Minibinder replacements against SlyA

A tryptophan, followed a helical turn later by a methionine, marks one side of the binding site on SlyA, a bacterial transcriptional regulator. The site is mostly helical and mixes nonpolar side chains with amides and charges. The starting design is a 68-residue minibinder with three helices.

Target sequence: MNTLLADEGISYRQMQVLAWLAMEGDQSQADLSRCMGVEPPTVVSVIDRMERDGLIERKACPDDRRKRIISPTERALPVWERIIGCAKRINQRATKGLTKSEIATLRSLLERVHTNLEGD

Starting binder sequence: SPPEAARSIAEYLALRFFEEIEERTSDPEIRRRAFGAALPVLLAAQEGGPQGDRTIRRAFRTLRRLLA

Here is the predicted structure of the unmutated complex.
């Protein structure tokens, strides 16, 4: 995983920011700090680098002028696609030779296994 | 270990859901939402713990909804 991120030219923390923005939409820096489990100064440093690289932009929050709202730019989309694409190639290799029907069955069975492992 | 196995399965499932969504639609907004759910699973599976598990459950809810 870390080697894959290095090839894309982004850090693990930068990937975390992009992932949370993709899932939750625009967020404050405080929200990102909470979601990522890191201290605010660390988040600020990561965001500063990403803004300089054009991956995100900052806006003032209308409801709280001390907050900054973080949004991804269109340049983030190719990064997301590359990360997912690499992970997909691993899955495609793992299911090589299986029919569409077998892959659908595997997904259903793994959902049941995952539920059992999630526990009680 | 059971927690590691659960996380490995979650990674596979998130990517499988994502691929099924791509097969069903080319709508950029739906695909973007699928990215937003699948990518955090990859991170959460690596980190583990209760926060990671909660993130996985939330992501699966979103992915299943997009497939419906």
């Amino acid at each position: 995983m870390n080697t894959l991120l290095a090839d894309e030219g982004i850090s693990y923390r930068q990937m975390q920011v992009l992932a949370w923005l993709a899932m939750e939409g625009d967020q404050s820096q405080a929200d990102l700090s909470r979601c990522m489990g890191v201290e605010p100064p660390t988040v600020v440093s990561v965001i500063d680098r990403m803004e300089r690289d054009g991956l995100i932009e900052r806006k003032a929050c209308p409801d709280d002028r001390r907050k900054r709202i973080i949004s991804p730019t269109e340049r983030a989309l190719p990064v997301w696609e590359r990360i997912i694409g690499c992970a997909k190639r691993i899955n495609q290799r793992a299911t090589k030779g299986l029919t569409k029907s077998e892959i659908a069955t595997l997904r259903s069975l793994l959902e049941r296994v995952h539920t059992n492992l999630e526990g009680d | 270990s059971p927690p590691e196995a659960a996380r490995s399965i979650a990674e596979y499932l998130a990517l499988r859901f994502f691929e099924e969504i791509e097969e069903r639609t080319s709508d950029p907004e739906i695909r973007r939402r699928a990215f937003g759910a699948a990518l955090p699973v990859l991170l959460a599976a690596q980190e583990g713990g209760p926060q990671g598990d909660r993130t996985i459950r939330r992501a699966f809810r979103t992915l299943r909804r997009l497939l419906a």

All structures here are predicted, and every verdict on binding is computed from their interfaces rather than measured. Each candidate is made from, and compared with, the best design so far, called the incumbent. Replacements are always in the binder.

1. Swapping in Y12D is predicted to leave the binder a far weaker binder of SlyA. Tyr12, on binder helix 1, lies against target Asn91, Thr95, Leu106 and Leu110, and its backbone hydrogen-bonds to Asn91. With aspartate, no reliable complex emerges. The likely cost is twofold: the ring's broad surface is gone, and a charge that favors water sits beside two leucines. The starting design remains the incumbent.

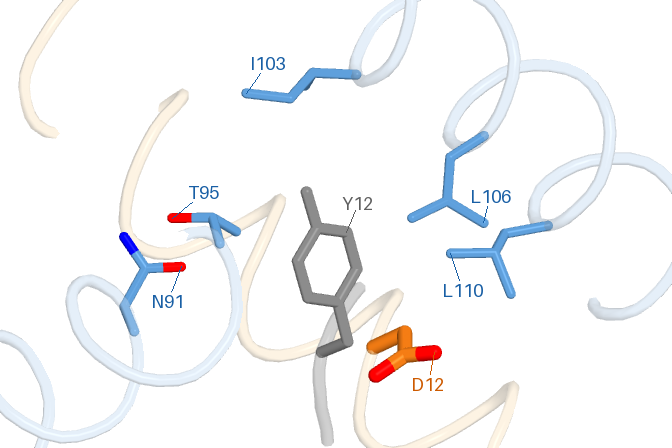
Y12D near target Asn91, Thr95, Ile103, Leu106 and Leu110, with the old side chain in gray, the new one in orange and target residues in blue. Throughout, dashed lines are the polar contacts of just the one model drawn; some don't hold up in repeat predictions, and the text doesn't count them.

2. The L15G substitution sharply reduces predicted affinity for the target. Binder Leu15, a turn further along helix 1, rests on target Ala87 and Asn91, and the glycine version cannot be placed with confidence. Glycine removes that packing and loosens a helix, either of which could matter in this sequence. The candidate is dropped.

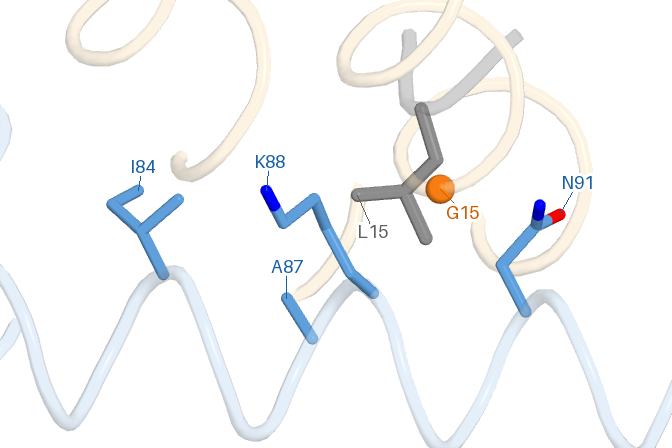
L15G beside target Ile84, Ala87, Lys88 and Asn91.

3. With Y12K, G36H, L43F and R64V together, computed affinity falls steeply. In the incumbent, binder Tyr12 covers the target's Leu106 and Leu110, and Gly36 on helix 2 grazes target Ala19, Ala22 and Met23. Binder Leu43 fits against the target's own Tyr12, Met15 and Gln16, while Arg64 on helix 3 pairs with target Glu111. The candidate has no dependable pose and is discarded. It charges a nonpolar contact, enlarges two side chains and removes a salt bridge, so blame cannot be assigned.

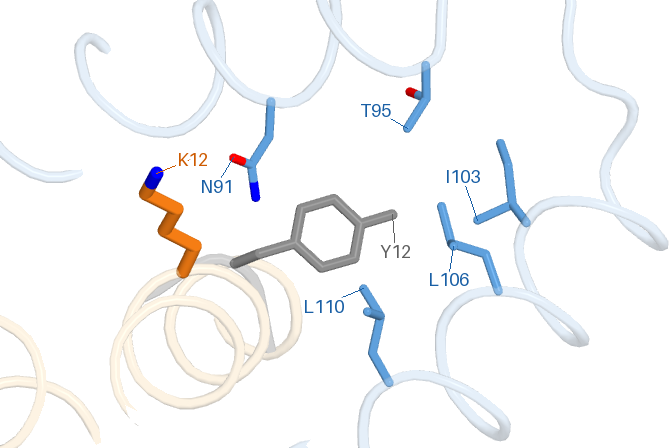
Y12K, overlaid on the earlier design's pose, with target Asn91, Thr95, Ile103, Leu106 and Leu110.

4. Our model suggests that F35Y hinders recognition of the target. Phe35, on binder helix 2, packs against target Leu77, Trp80, Glu81 and Ile84. Tyrosine keeps only Ile84 from that set and turns to target Lys88, which it touches and hydrogen-bonds. Helix 1 adjusts too: binder Arg16 and Glu19 gain hydrogen bonds to target Asn91, while Phe17 loses target Glu111. The hydroxyl seems to draw the ring off a largely nonpolar patch, and the new bonds do not make up for it. Phe35 stays.

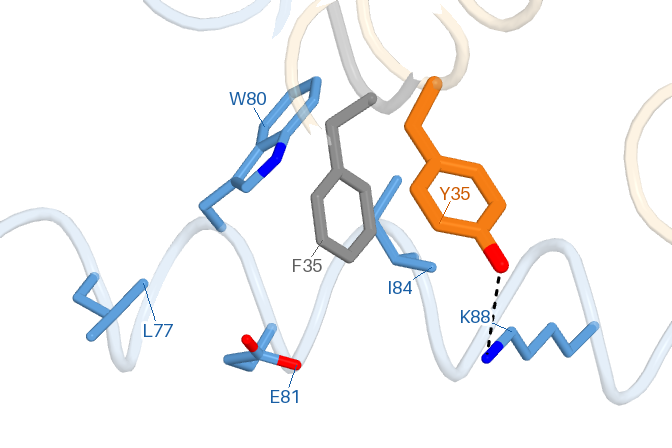
F35Y among target Leu77, Trp80, Glu81, Ile84 and Lys88.

5. Swapping in R16W, F35W, A38W and T55W is expected to give a much weaker binder. Beforehand, binder Arg16 lies along target Ile103 and Arg107, and Phe35 occupies the patch around target Trp80. Binder Ala38 only brushes target Ile84, as Thr55 does target Trp20 and Met23. The tryptophan-rich candidate finds no convincing placement. So many large rings may crowd the interface or the binder's own fold, though none is tested alone. The incumbent stands.

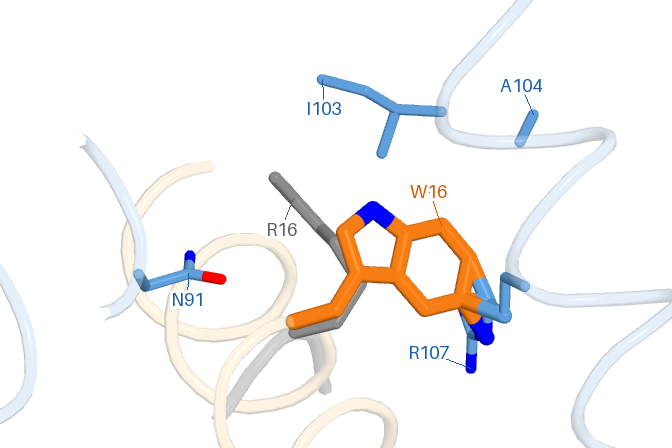
R16W near target Asn91, Ile103, Ala104 and Arg107.

6. The combined E11Q, F17N, T55M and A59L substitutions greatly reduce modelled affinity. Binder Glu11 has no consistent partner, and Thr55 and Ala59 on helix 3 just reach target Met23. The most substantial contact at stake is that of binder Phe17 with target Arg107 and Glu111. Asparagine cannot cover those long side chains as a ring does, which is one possible reason that no trustworthy complex forms. The set is rejected.

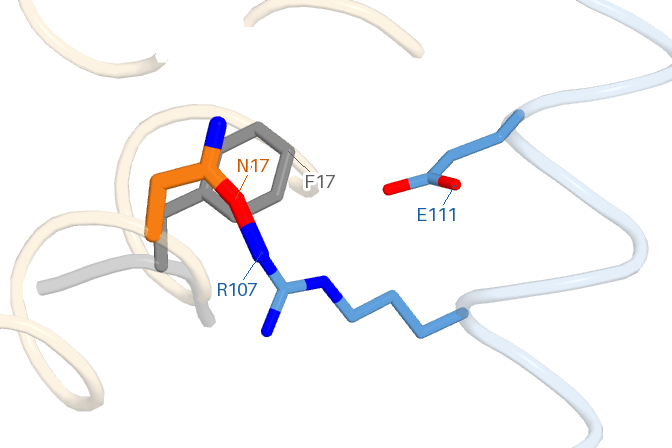
F17N with target Arg107 and Glu111.

7. With L15G, F17Y, L42E and Q51H together, predicted affinity increases. Binder Tyr17 keeps a ring on target Arg107 and adds a hydrogen bond to target Glu111. At the start of helix 3, Gln51 hardly met target Cys35, whereas His51 hydrogen-bonds to the backbone of target Cys35 and Gly37 and packs against Met36 and Gly37. Binder Glu42 has no lasting contact where leucine skimmed target Ile84 and Ala87, and Gly15 only grazes target Asn91. Binder Arg16 picks up target Asn91 and Thr95 as Tyr12 lets go of them and of Leu106. The new hydrogen bonds are plausible contributors, but no replacement can take sole credit. L15G, so damaging alone, is tolerated in this company. All four are carried forward in the new incumbent.

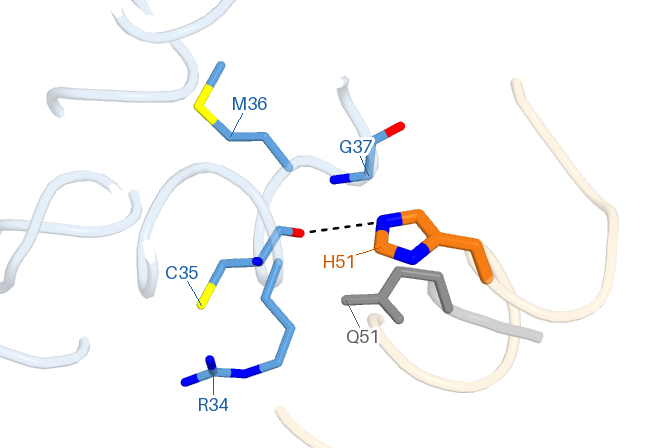
Q51H beside target Arg34, Cys35, Met36 and Gly37.

8. Our model suggests that F35N severely hinders recognition of SlyA. In the incumbent, binder Phe35 sits on target Trp80, Ile83, Ile84 and Ala87, and with asparagine the binding pose becomes uncertain. A short amide is probably too small and too polar for this greasy surface, in keeping with the milder penalty for tyrosine's hydroxyl. Phe35 is retained.

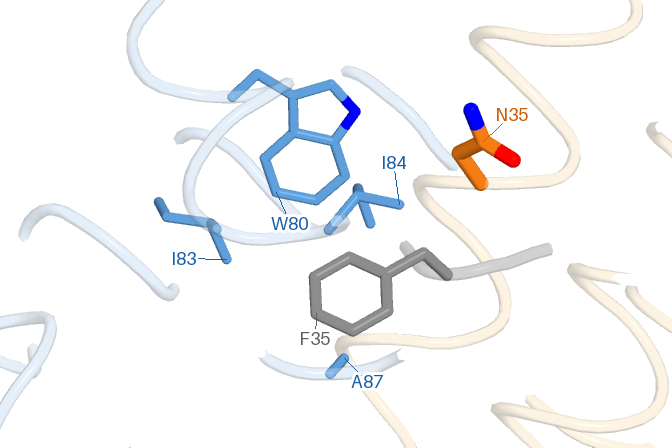
F35N against target Trp80, Ile83, Ile84 and Ala87.

9. Swapping in A37F leaves the binder far weaker in the prediction. Ala37, on binder helix 2, touches target Met23 with just a methyl group, and the phenylalanine version yields no credible complex. Both side chains are nonpolar, so the likely problem is lack of room for a ring. Ala37 stays.

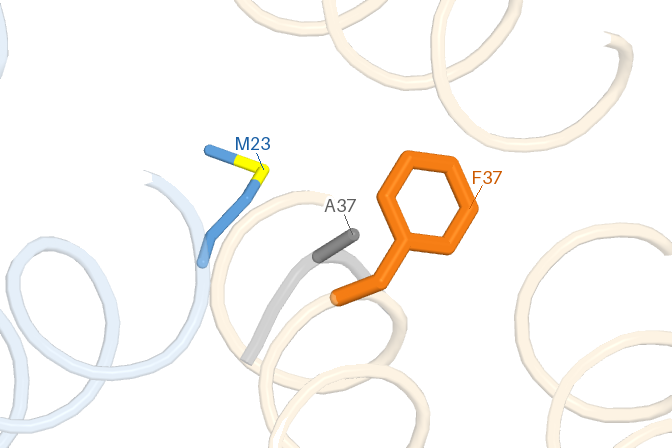
A37F, overlaid on the earlier design's pose, next to target Met23.

10. The P40N substitution greatly enhances predicted affinity for the target. Pro40, within binder helix 2, contacts only target Ala19, while asparagine reaches Ala19, Trp20 and Met23. On helix 1, binder Tyr12 gains target Leu110 and Phe18 trades target Lys88 for Ala87. Binder Arg16 moves its hydrogen bond to the backbone of target Asn91, and Leu13 loses target His114. Proline lacks the backbone NH that a helix uses for hydrogen bonding, so its removal may let helix 2 settle, with the compact asparagine fitting the available space. This candidate becomes the incumbent.

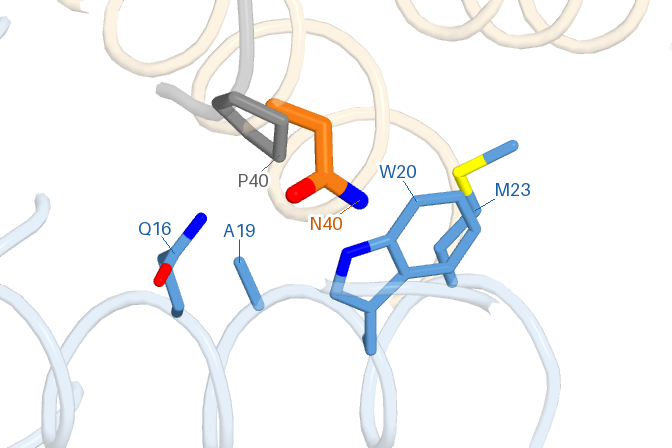
P40N with target Gln16, Ala19, Trp20 and Met23.

11. With L13R, E23I, N40Y and R57M together, computed affinity decreases markedly. Binder Leu13 packed on target Arg107, Leu110 and Glu111; arginine keeps Leu110, forms a salt bridge with Glu111 and hydrogen-bonds to target His114. Binder Ile23 still touches target Lys100 but lacks glutamate's salt bridge, and Met57 gives up target Glu118. Binder Tyr40 keeps target Ala19 and Trp20, exchanging Met23 for Gln16. Binder Ile9 and Tyr12 both come away from target Leu110. The new polar bonds apparently fail to offset these losses, though the cause is not isolated. The incumbent is unchanged.

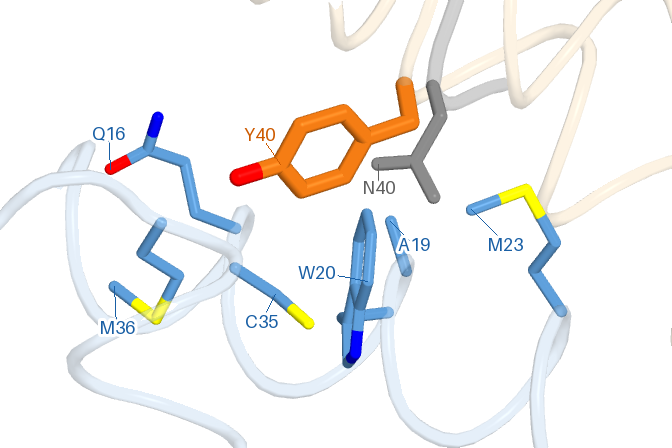
N40Y among target Gln16, Ala19, Trp20, Met23, Cys35 and Met36.

12. Our model suggests that E20A has little effect on recognition. Glu20, on binder helix 1, lies against target Arg107 and forms a salt bridge with it, whereas alanine scarcely reaches it. Elsewhere, binder Arg64 gains a salt bridge to target Glu111, and Glu47 loses its hydrogen bond to target Gln16. The original charge pair may be worth little in competition with water, or the new pair may compensate. With no clear gain, Glu20 is kept.

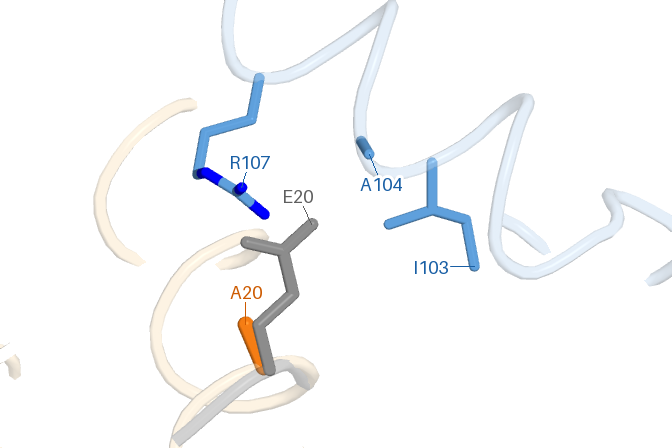
E20A near target Ile103, Ala104 and Arg107.

13. Swapping in A5Y is predicted to leave an about equally good binder. Ala5, near the start of binder helix 1, packs against target Leu117, yet the larger tyrosine makes only glancing contact with it. This position appears to lie at the rim, where extra bulk is accepted but buries little. The replacement is not adopted.

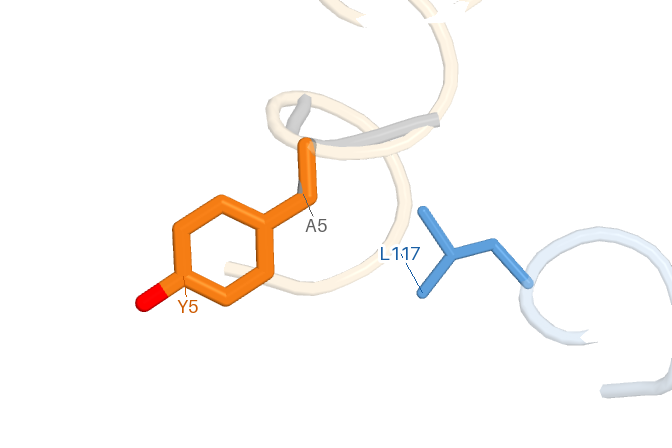
A5Y beside target Leu117.

14. The F35M substitution is roughly neutral for modelled affinity. Binder Phe35 now lies on target Ile84 and Lys88, and methionine retains Ile84 alone. Binder Glu47 also loses its bond to target Gln16. Set beside tyrosine and asparagine, each tried in an earlier background, this suggests that a sizeable nonpolar side chain matters more here than aromaticity. The incumbent keeps Phe35.

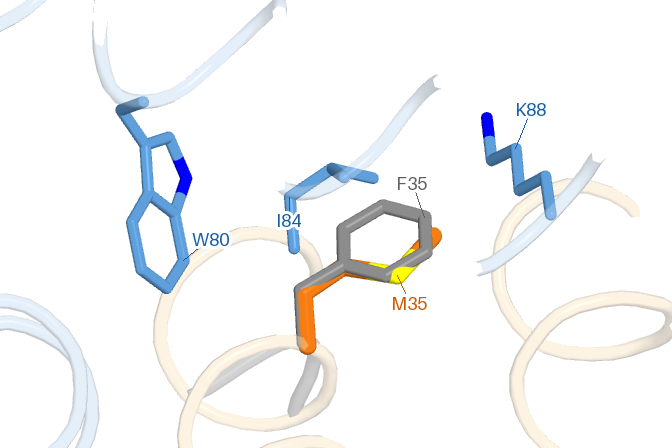
F35M with target Trp80, Ile84 and Lys88.

15. The E19Q variant's predicted affinity is essentially maintained. Glu19, on binder helix 1, contacts target Gln92, Thr95 and Ile103 and hydrogen-bonds to Thr95. Glutamine preserves that bond and the Ile103 contact, leaves Gln92 and bonds to the backbone of target Asn91. Binder Arg16 loses its own bond to that backbone while still bonding to Asn91, and Glu42 loses its bond to the same residue. Partners are mostly reshuffled, so the negative charge looks dispensable. Glu19 remains.

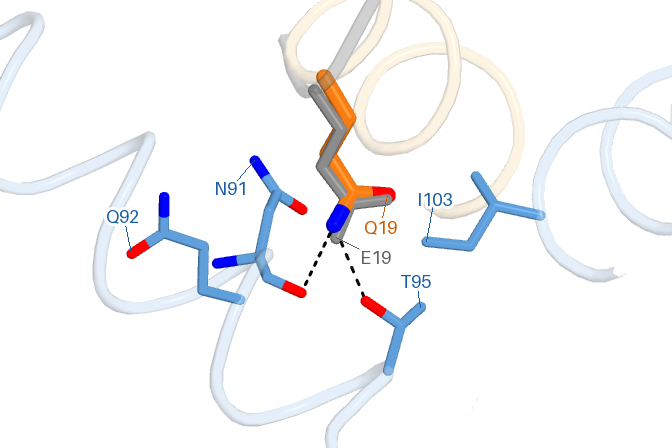
E19Q among target Asn91, Gln92, Thr95 and Ile103.

16. Our model suggests that A6N, F18H, H51G and R57N together hinder recognition. Binder Asn6 adds target His114 to alanine's contact with Leu117, and His18 rests on target Ala87 as phenylalanine did. Helix 3 gives up more: Gly51 has none of histidine's contacts with target Cys35, Met36 and Gly37, and Asn57 only skims target Glu118, where arginine packed. Binder Tyr12 regains target Thr95 and Leu106, while Arg16 loses Thr95. Releasing the target loop is a reasonable suspect, but the effects are confounded. The candidate is set aside.

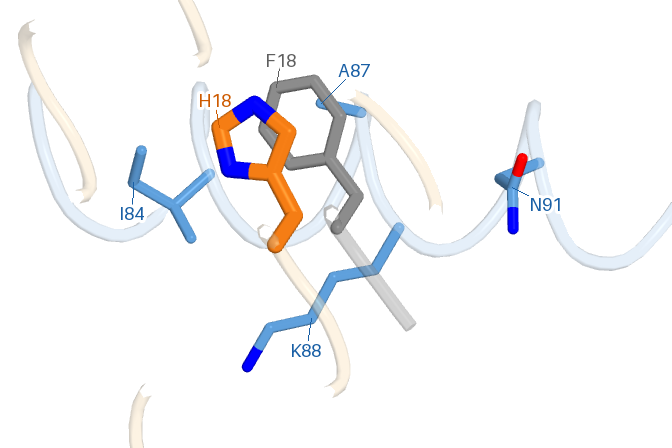
F18H near target Ile84, Ala87, Lys88 and Asn91.

17. Swapping in E47Q leaves predicted binding about as strong as before. Glu47, late in binder helix 2, hydrogen-bonds to target Tyr12 and Gln16 and forms a salt bridge with target Arg13. Glutamine abandons these for a hydrogen bond to the backbone of target Met36. Such polar surroundings seem to offer alternative partners of similar value. Glu47 is kept.

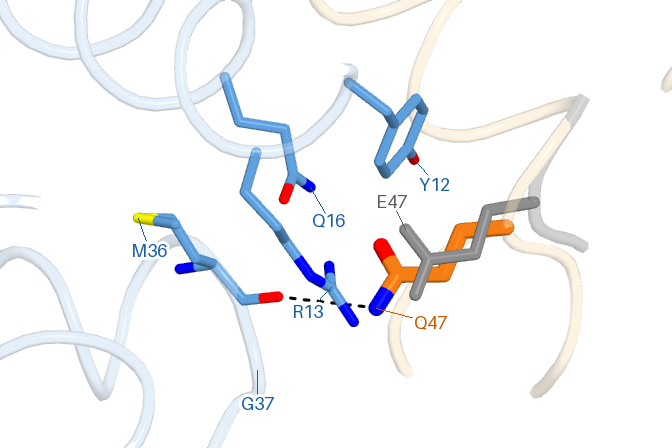
E47Q with target Tyr12, Arg13, Gln16, Met36 and Gly37.

18. The combined G15L, Y17S, Q46P and T62Y substitutions strongly reduce computed affinity. In the incumbent, binder Gly15 and Gln46 lightly touch target Asn91 and Asn2, respectively. Binder Tyr17 engages target Arg107 and Glu111, and Thr62 on helix 3 rests on target Met23. The candidate cannot be positioned reliably. Losing the ring, putting proline into helix 2 and adding bulk beside Met23 could each contribute, and the restored leucine cannot be judged separately. The incumbent stands.

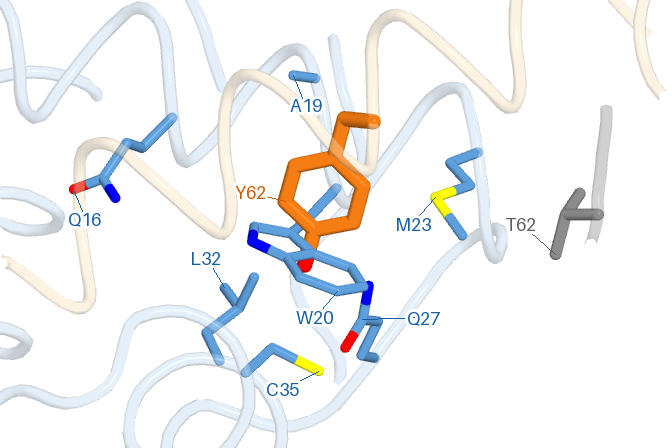
T62Y, overlaid on the earlier design's pose, with target Gln16, Ala19, Trp20, Met23, Gln27, Leu32 and Cys35.

The best design overall is candidate 10, carrying L15G, F17Y, P40N, L42E and Q51H. It has a confidently modelled interface and is predicted to bind far better than the starting design.

Final binder sequence: SPPEAARSIAEYLAGRYFEEIEERTSDPEIRRRAFGAALNVELAAQEGGPHGDRTIRRAFRTLRRLLA

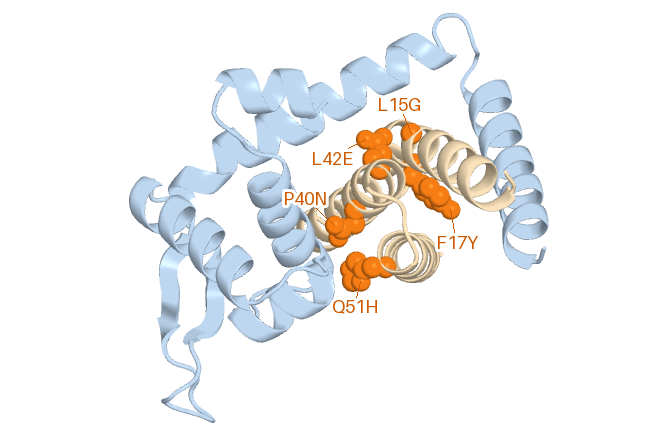
The final complex, with SlyA in pale blue, the binder in pale orange and side chains that differ from the start as orange spheres.

The predictions favor a binder whose first helix lays Ile9, Tyr12, Leu13 and Arg16 around target Leu110, and they disfavor aspartate at position 12. On helix 2, they prefer a sizeable nonpolar residue at position 35, phenylalanine or methionine, against target Ile84, with binder Leu39 and Leu43 extending the packing. Facing target Ala19, Trp20 and Met23, they favor compact side chains: alanine over phenylalanine at binder position 37 and, in the clearest single gain, asparagine over proline at 40.

Binder Tyr17 at target Arg107 and Glu111, and binder His51 at the target's Cys35 to Gly37 stretch, look worth keeping, although their support comes only from grouped replacements. Binder position 5 tolerates bulk, and the charges at 19, 20 and 47 can each be removed with little predicted effect. The models argue against polar groups at position 35, piling large rings into the interface, and introducing Gly15 without the replacements that accompanied it.